Designing a minibinder for a Sel1 repeat-containing protein

The target is a Sel1 repeat-containing protein from Alphaproteobacteria.

Target sequence: MFERGAALGDDYCMSRLAHMFDVGTGVPVDKDRAMRLYRRAWRIGRNIAAGNNIAILYRERGNLRAMFQWFTRVAETGDGSAQLDIAKCYLDGTGVRADRQMALRSLTAAVRSDYISEYEREEAQALLATLSLKAV

Starting binder sequence: LERELRALRVSLDNLPFGVTKAVRNVGWEIEQAIKRGGDKEKLEKAAEAADKFAEAFKKLYIEASKAYDELAEAAS

Modelled complex:
């Protein structure tokens, strides 16, 4: 099903196919093929799920700078989940130099995003409140 | 009918991305806790439970997809 959509250039179907190889749904796990398919989905349609999963695959490989760069690209589209992820990176210096002000900006964006789950928004709000209490 | 079936398919298709990301974030945090000197035995058991959750969800998603296909076929 998704293979035919991917052949037609549908970034949604391509990211679904990539995910099947990434987690092994109906096929053996193949992380390299998953990465290639995610990258194509991002290239043709800026597929948000693909961008998030590229970042996670780099995290699994230990390339934290590339992970951060990819989450940043996704966050720039307005994705609140990625905005929360880069905020955490700024808080603890994962893949980027720790930066409290950039963390605050990223958390504020995540809280305001229309593209974030309720649980992620609550986490972003809690982190933002914690940082505000320690601001001096 | 066709609109509602499409909406259900889209909802079903999106679930694996969210669940996968959340489970992998759990795994990442467990890994960091081990590196920071956490209780390795306890945290490795938590990682195993996260893997079990991911496998259980994958099976559930496959069965839900099959059930959707039957629904869509019957409604066509």

Every structure and every effect on binding described here is predicted by computation rather than measured.

Round 1. The replacements D13W, T20S and I34K together raise computed binding. In the binder's first helix, Trp13 gives up the hydrogen bonds Asp13 makes to target Tyr12 and Arg16, and instead lays its ring against Tyr12, Cys13 and Arg16. Binder Ser20 keeps threonine's hydrogen bond to target His19, while position 34 stays off the interface. No single replacement can take the credit, and all three enter the baseline, the best design so far.

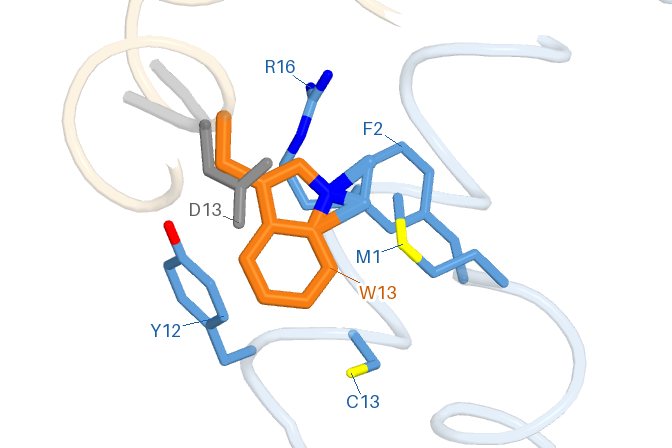
D13W near target Met1, Phe2, Tyr12, Cys13 and Arg16, with the old side chain gray, the new one orange and target residues blue. These views use one predicted model apiece and draw its polar contacts as dashes; only those that persist from model to model count as bonds in the text.

Round 2. With V26L, predicted affinity is higher. Neither valine nor leucine at this first-helix position keeps contact with the target. Binder Arg24 regains a backbone hydrogen bond to target Arg59, seen in the starting design, so the effect may be an indirect adjustment of the helix. Leu26 is carried forward.

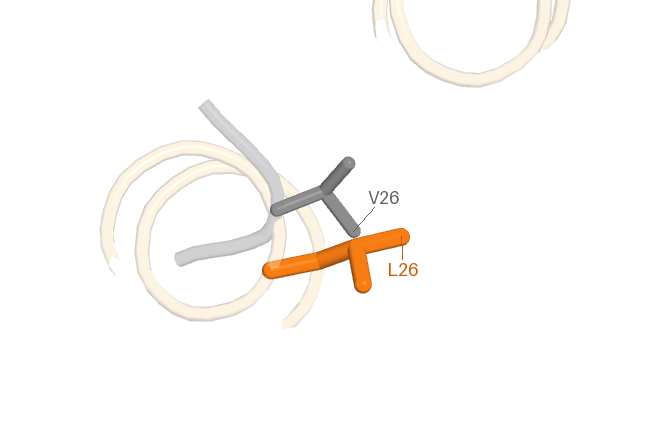
V26L, with no target residue close enough to be drawn.

Round 3. N25K is expected to reduce affinity sharply. Binder Asn25 hydrogen-bonds to target Arg59 and Asp85, whereas the lysine variant has no reliably modelled placement on the target. A short, neutral amide can both donate and accept hydrogen bonds, which probably suits these oppositely charged partners better than a long, charged side chain. Asn25 stays.

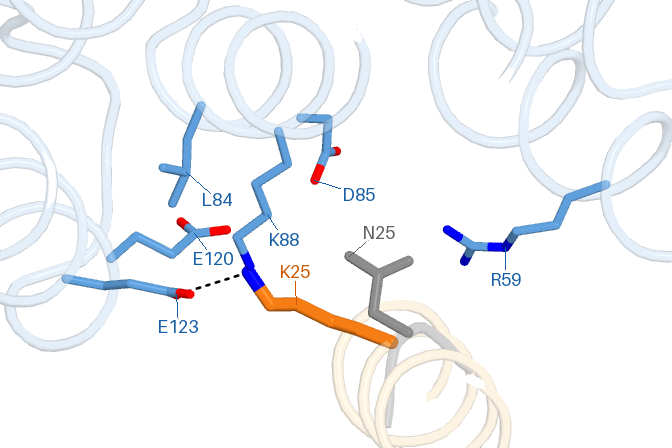
N25K amid target Arg59, Leu84, Asp85, Lys88, Glu120 and Glu123.

Round 4. R24M and K58P send computed binding far down. Binder Arg24 forms salt bridges with target Asp22 and Glu60, and Lys58, in the binder's second helix, hydrogen-bonds to the backbone of target Val23. Methionine lacks the charge, and proline tends to break helices. Either could be responsible, but the variant's position is too uncertain to show its contacts. Both are dropped.

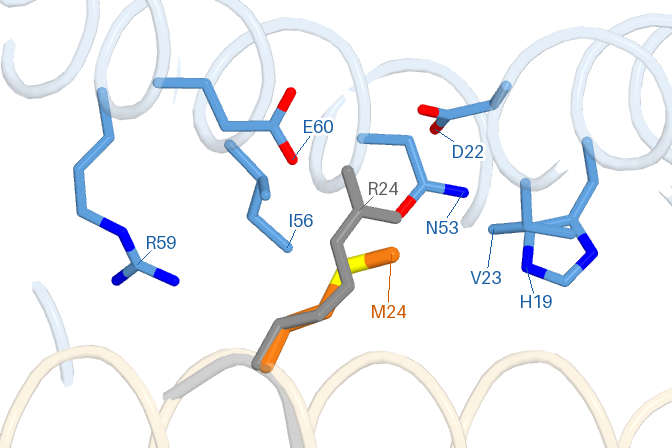
R24M among target His19, Asp22, Val23, Asn53, Ile56, Arg59 and Glu60.

Round 5. The pair V10I and F17I is predicted to be strongly deleterious. Binder Val10 has no lasting target contact here, but Phe17 rests against target Ser15, Arg16, His19 and Ala49. Losing that broad ring is the likelier cause, although the variant yields no dependable complex to check. The baseline stands.

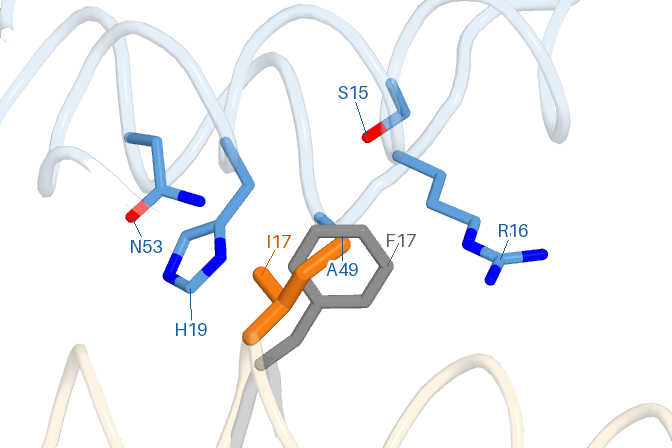
F17I beside target Ser15, Arg16, His19, Ala49 and Asn53.

Round 6. After W13T, N14Y and W28E, predicted affinity is much lower. In the baseline, binder Trp13 leans on target Arg16, Asn14 only grazes target Tyr12, and Trp28 covers target Arg59 and Leu64. The variant cannot be placed with confidence. Removing both large rings and bringing a charge toward a leucine could each hurt, and none of the replacements is kept.

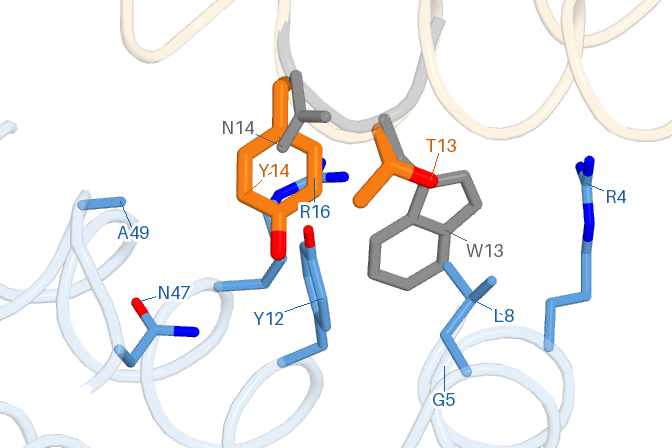
W13T and N14Y, laid onto the baseline's pose, near target Arg4, Gly5, Leu8, Tyr12, Arg16, Asn47 and Ala49.

Round 7. E2T leaves computed binding about level. This position at the start of the binder's first helix does not engage the target with either side chain, so its charge seems to matter little. The baseline keeps Glu2.

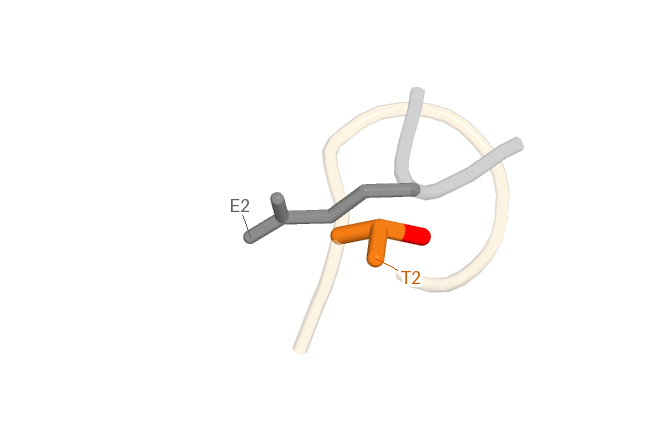
E2T, with the old binder laid onto the new pose and no target residue close enough to be drawn.

Round 8. Combining S20Y, R24M and N25E is expected to reduce affinity greatly. A bulky ring takes the place of the binder's small hydroxyl at target His19, the charge pairing with target Asp22 and Glu60 is removed, and an acid replaces the amide that reaches target Asp85. No trustworthy complex emerges to separate these possible causes, and the baseline is retained.

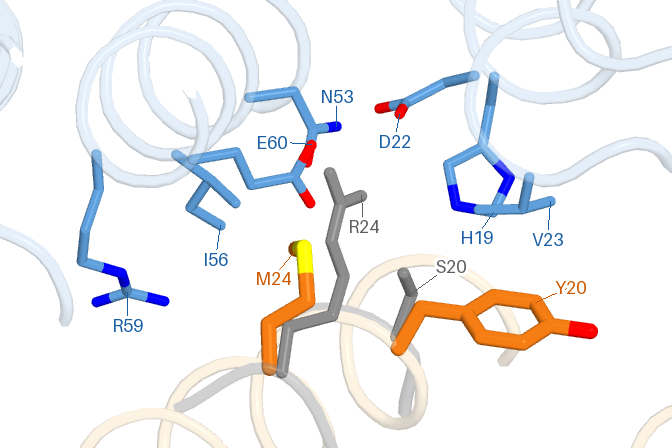
R24M and S20Y, laid onto the baseline's pose, near target His19, Asp22, Val23, Asn53, Ile56, Arg59 and Glu60.

Round 9. With R9K and K58D, computed binding goes down. Binder position 9 has no stable contact before or after. Asp58 only brushes target Thr25 and lacks lysine's hydrogen bond to the Val23 backbone, the likelier source of the drop. Binder Trp13 also shifts from target Arg16 to Phe2, while binder Pro16 meets Arg16. Neither replacement is adopted.

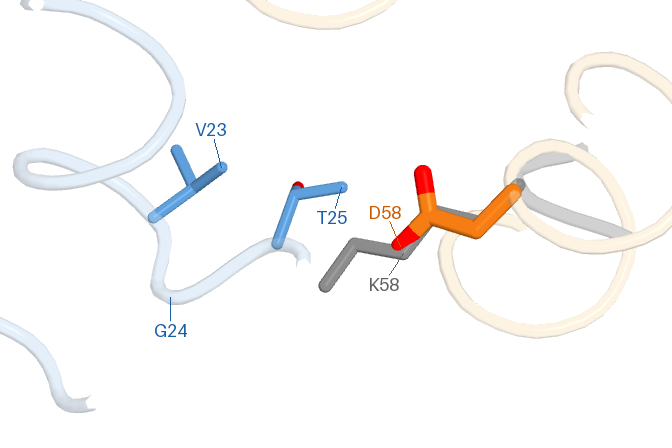
K58D next to target Val23, Gly24 and Thr25.

Round 10. W13D, which restores the starting residue, is predicted to be neutral. Binder Trp13 lies against target Arg16, whereas Asp13 forms a salt bridge with it and hydrogen-bonds to target Tyr12. Polar pairing appears to make up for the lost ring in this design, which warns against crediting round 1 to tryptophan alone. Trp13 remains.

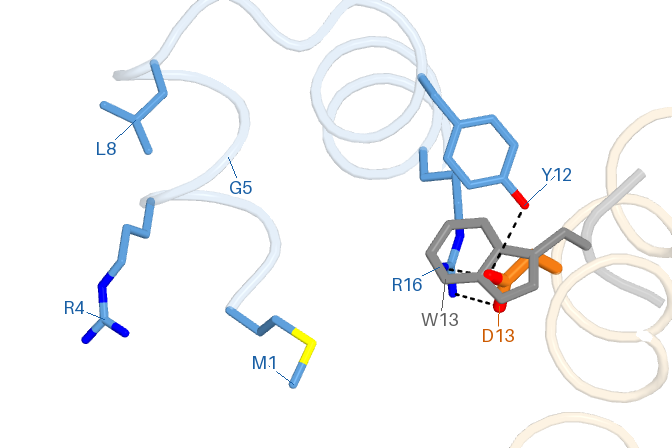
W13D near target Met1, Arg4, Gly5, Leu8, Tyr12 and Arg16.

Round 11. P16Q and A50K lift computed binding by a large margin. Binder Gln16 settles against target His19, which Pro16 hardly reaches, while position 50 in the second helix stays clear of the target. Earlier turns of the first helix now engage, with binder Arg6 on target Leu8, and binder Arg9 and Val10 at target Tyr12. Binder Phe17 leaves target Ser15 and His19, and Ser20 keeps only its hydrogen bond to His19. Removing proline plausibly lets the helix sit better, though neither replacement is tested alone. Both join the baseline.

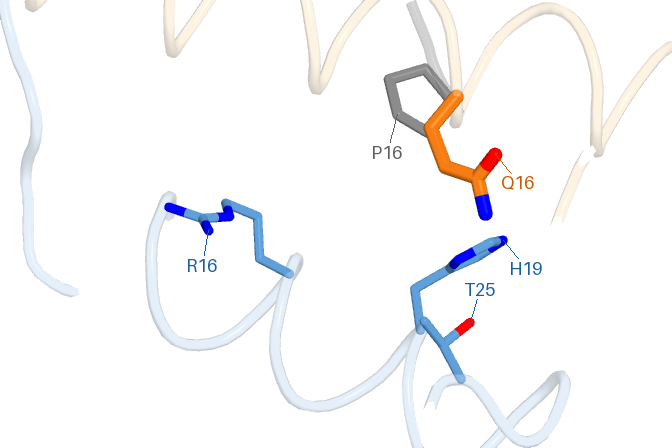
P16Q beside target Arg16, His19 and Thr25.

Round 12. Predicted affinity with N14R, N25I and I62V is far lower. Binder Asn14 has no regular partner, Asn25 hydrogen-bonds to target Arg59, and Ile62 touches target Thr25. Isoleucine cannot make asparagine's bond and valine has less reach, but without a credible modelled complex the cause remains open. All three are discarded.

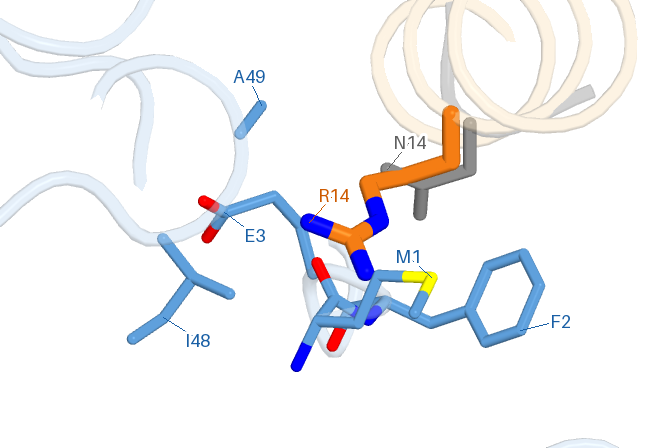
N14R, laid onto the baseline's pose, near target Met1, Phe2, Glu3, Ile48 and Ala49.

Round 13. Y61V makes little difference to predicted affinity. Tyr61, in the binder's second helix, rests on target Thr25, and valine loses that contact. It therefore seems dispensable, perhaps because binder Lys58 and Ile62 also meet Thr25. The baseline keeps Tyr61.

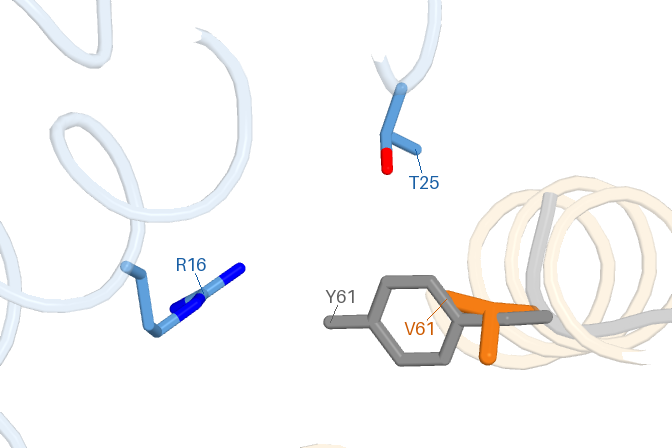
Y61V near target Arg16 and Thr25.

Round 14. R9D, R24N and N25Y are together predicted to be highly deleterious. Binder Asp9 gains a salt bridge to target Arg16, but Asn24 trades the salt bridges with target Asp22 and Glu60 for hydrogen bonds to Arg59 and Glu60. Binder Tyr25 lies against target Arg59 without asparagine's hydrogen bond, and contacts with target Leu8 and Thr25 also slip. The losses apparently outweigh the new charge pair, and the baseline holds.

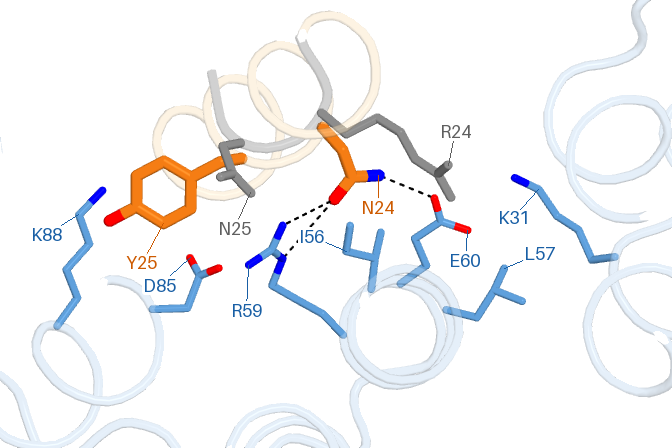
R24N and N25Y among target Lys31, Ile56, Leu57, Arg59, Glu60, Asp85 and Lys88.

Round 15. Computed binding falls steeply with K58Y. Binder Tyr58 presses against target His19 and Val23, giving up lysine's hydrogen bond to the Val23 backbone and its contact with Thr25. Binder Gln16 gains a hydrogen bond to target His19, but Trp13 loses His19, and Arg9 and Val10 let go of target Tyr12. Together with round 9, this suggests that the loop suits a long, flexible hydrogen-bond donor. Lys58 stays.

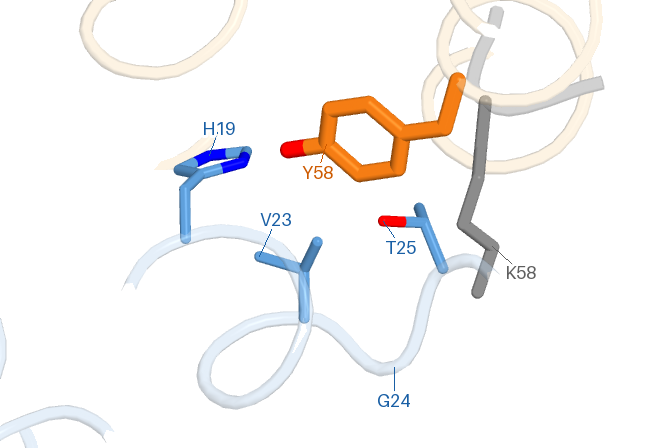
K58Y beside target His19, Val23, Gly24 and Thr25.

Round 16. R9Q is expected to leave affinity essentially unchanged. Binder Gln9 preserves the backbone hydrogen bond to target Tyr12 and lies against target Arg16 without arginine's like charge. That repulsion presumably costs little, and Arg9 is retained.

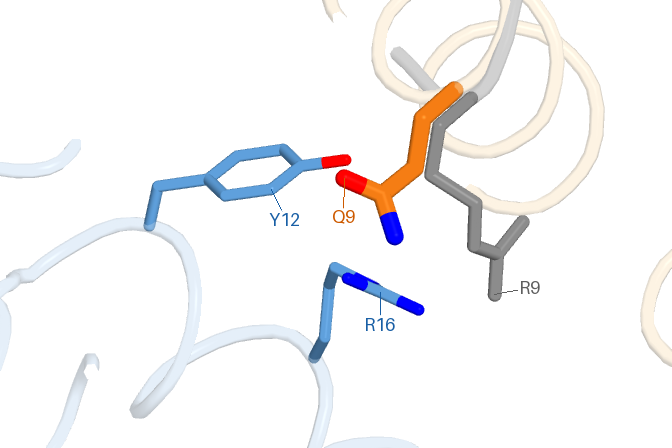
R9Q next to target Tyr12 and Arg16.

Round 17. Taken together, N14D, G27A and E63K are predicted to be neutral. None of these binder positions, spread over both helices, holds a contact with the target before or after, which fits their tolerance of change. The baseline stays as it is.

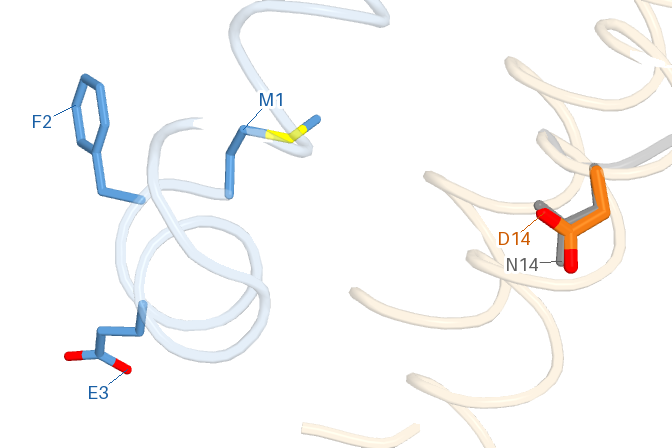
N14D near target Met1, Phe2 and Glu3.

Round 18. W13E with R24A gives much lower predicted affinity. Binder Trp13 by now spans target Tyr12, Ser15, Arg16, His19 and Ala49, of which Glu13 keeps only Tyr12. Binder Ala24 still reaches target Ile56 and Arg59 but cannot pair with Asp22 or Glu60. Binder Arg6, Arg9 and Val10 lose their hold too. Both replacements may contribute, and neither is kept.

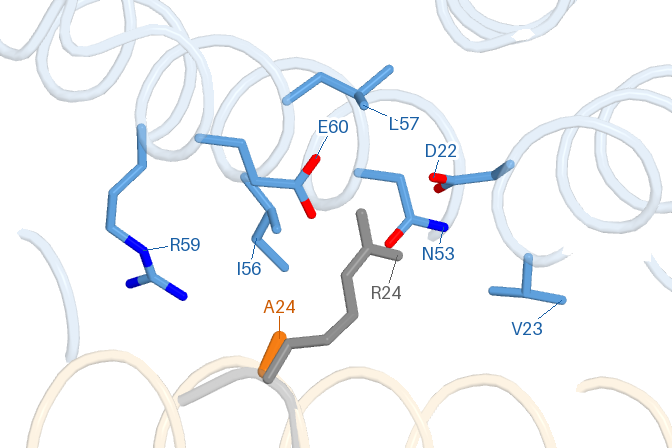
R24A among target Asp22, Val23, Asn53, Ile56, Leu57, Arg59 and Glu60.

Round 19. W13Y is expected to reduce affinity. Binder Tyr13 still meets target Tyr12, Arg16 and Ala49 and adds hydrogen bonds to Ser15 and Asn47, but no longer reaches His19. Binder Val10 and Phe17 lose target Tyr12 and Asn53, respectively. In this baseline, tryptophan's broader ring seems worth more than the added polar bonds, and it stays.

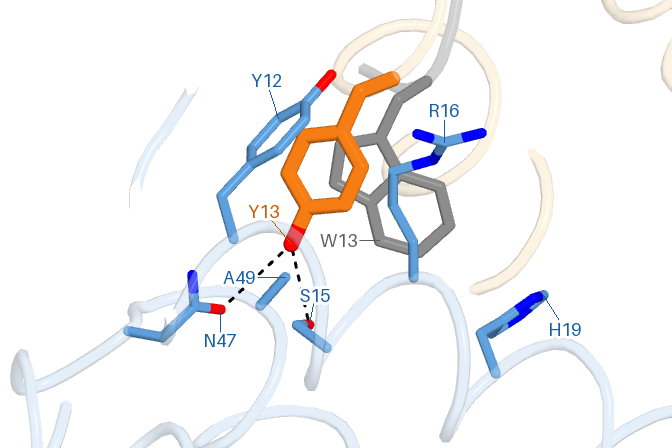
W13Y amid target Tyr12, Ser15, Arg16, His19, Asn47 and Ala49.

The best design overall is the baseline from round 11, carrying D13W, P16Q, T20S, V26L, I34K and A50K. Its interface is modelled with confidence, and its predicted affinity is far higher than that of the starting binder.

Final binder sequence: LERELRALRVSLWNLQFGVSKAVRNLGWEIEQAKKRGGDKEKLEKAAEAKDKFAEAFKKLYIEASKAYDELAEAAS

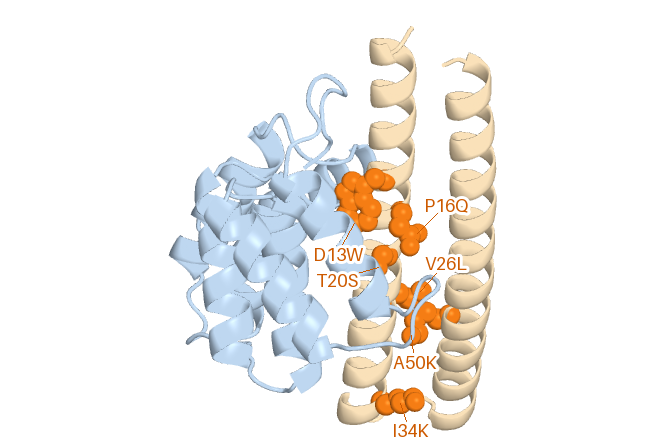
The whole final complex, with the target pale blue, the binder pale orange and side chains that differ from the start as orange spheres.

The predictions favor a binder whose first helix carries most of the interface. They favor tryptophan at binder position 13, across target Tyr12, Arg16 and His19, although aspartate does about as well while Pro16 is present. Glutamine in place of that proline accompanies the largest gain. Binder Phe17, on target Ala49, Asn52 and Asn53, and Trp28, on target Arg59 and Leu64, appear to call for aromatic rings, and Ser20 offers a small hydroxyl to target His19, but each is changed only alongside other positions.

Among polar contacts, the predictions favor arginine at binder position 24 for target Asp22 and Glu60, and a small neutral amide at 25 for target Arg59. Every variant lacking either has much lower computed binding, though only position 25 is tested alone. Binder Lys21 pairs with target Asp85 and hydrogen-bonds to Asn52 and Ser81, but is never varied. From the second helix, lysine at 58 is preferred for the target's Val23 backbone.

Binder positions 2, 9 and 61 tolerate the single replacements tried, as 14, 27 and 63 do jointly, and leucine is favored at 26 despite making no target contact. The predictions argue against shrinking the interface rings, removing the charge at 24, or replacing Asn25 or Lys58, even when the new side chain brings contacts of its own.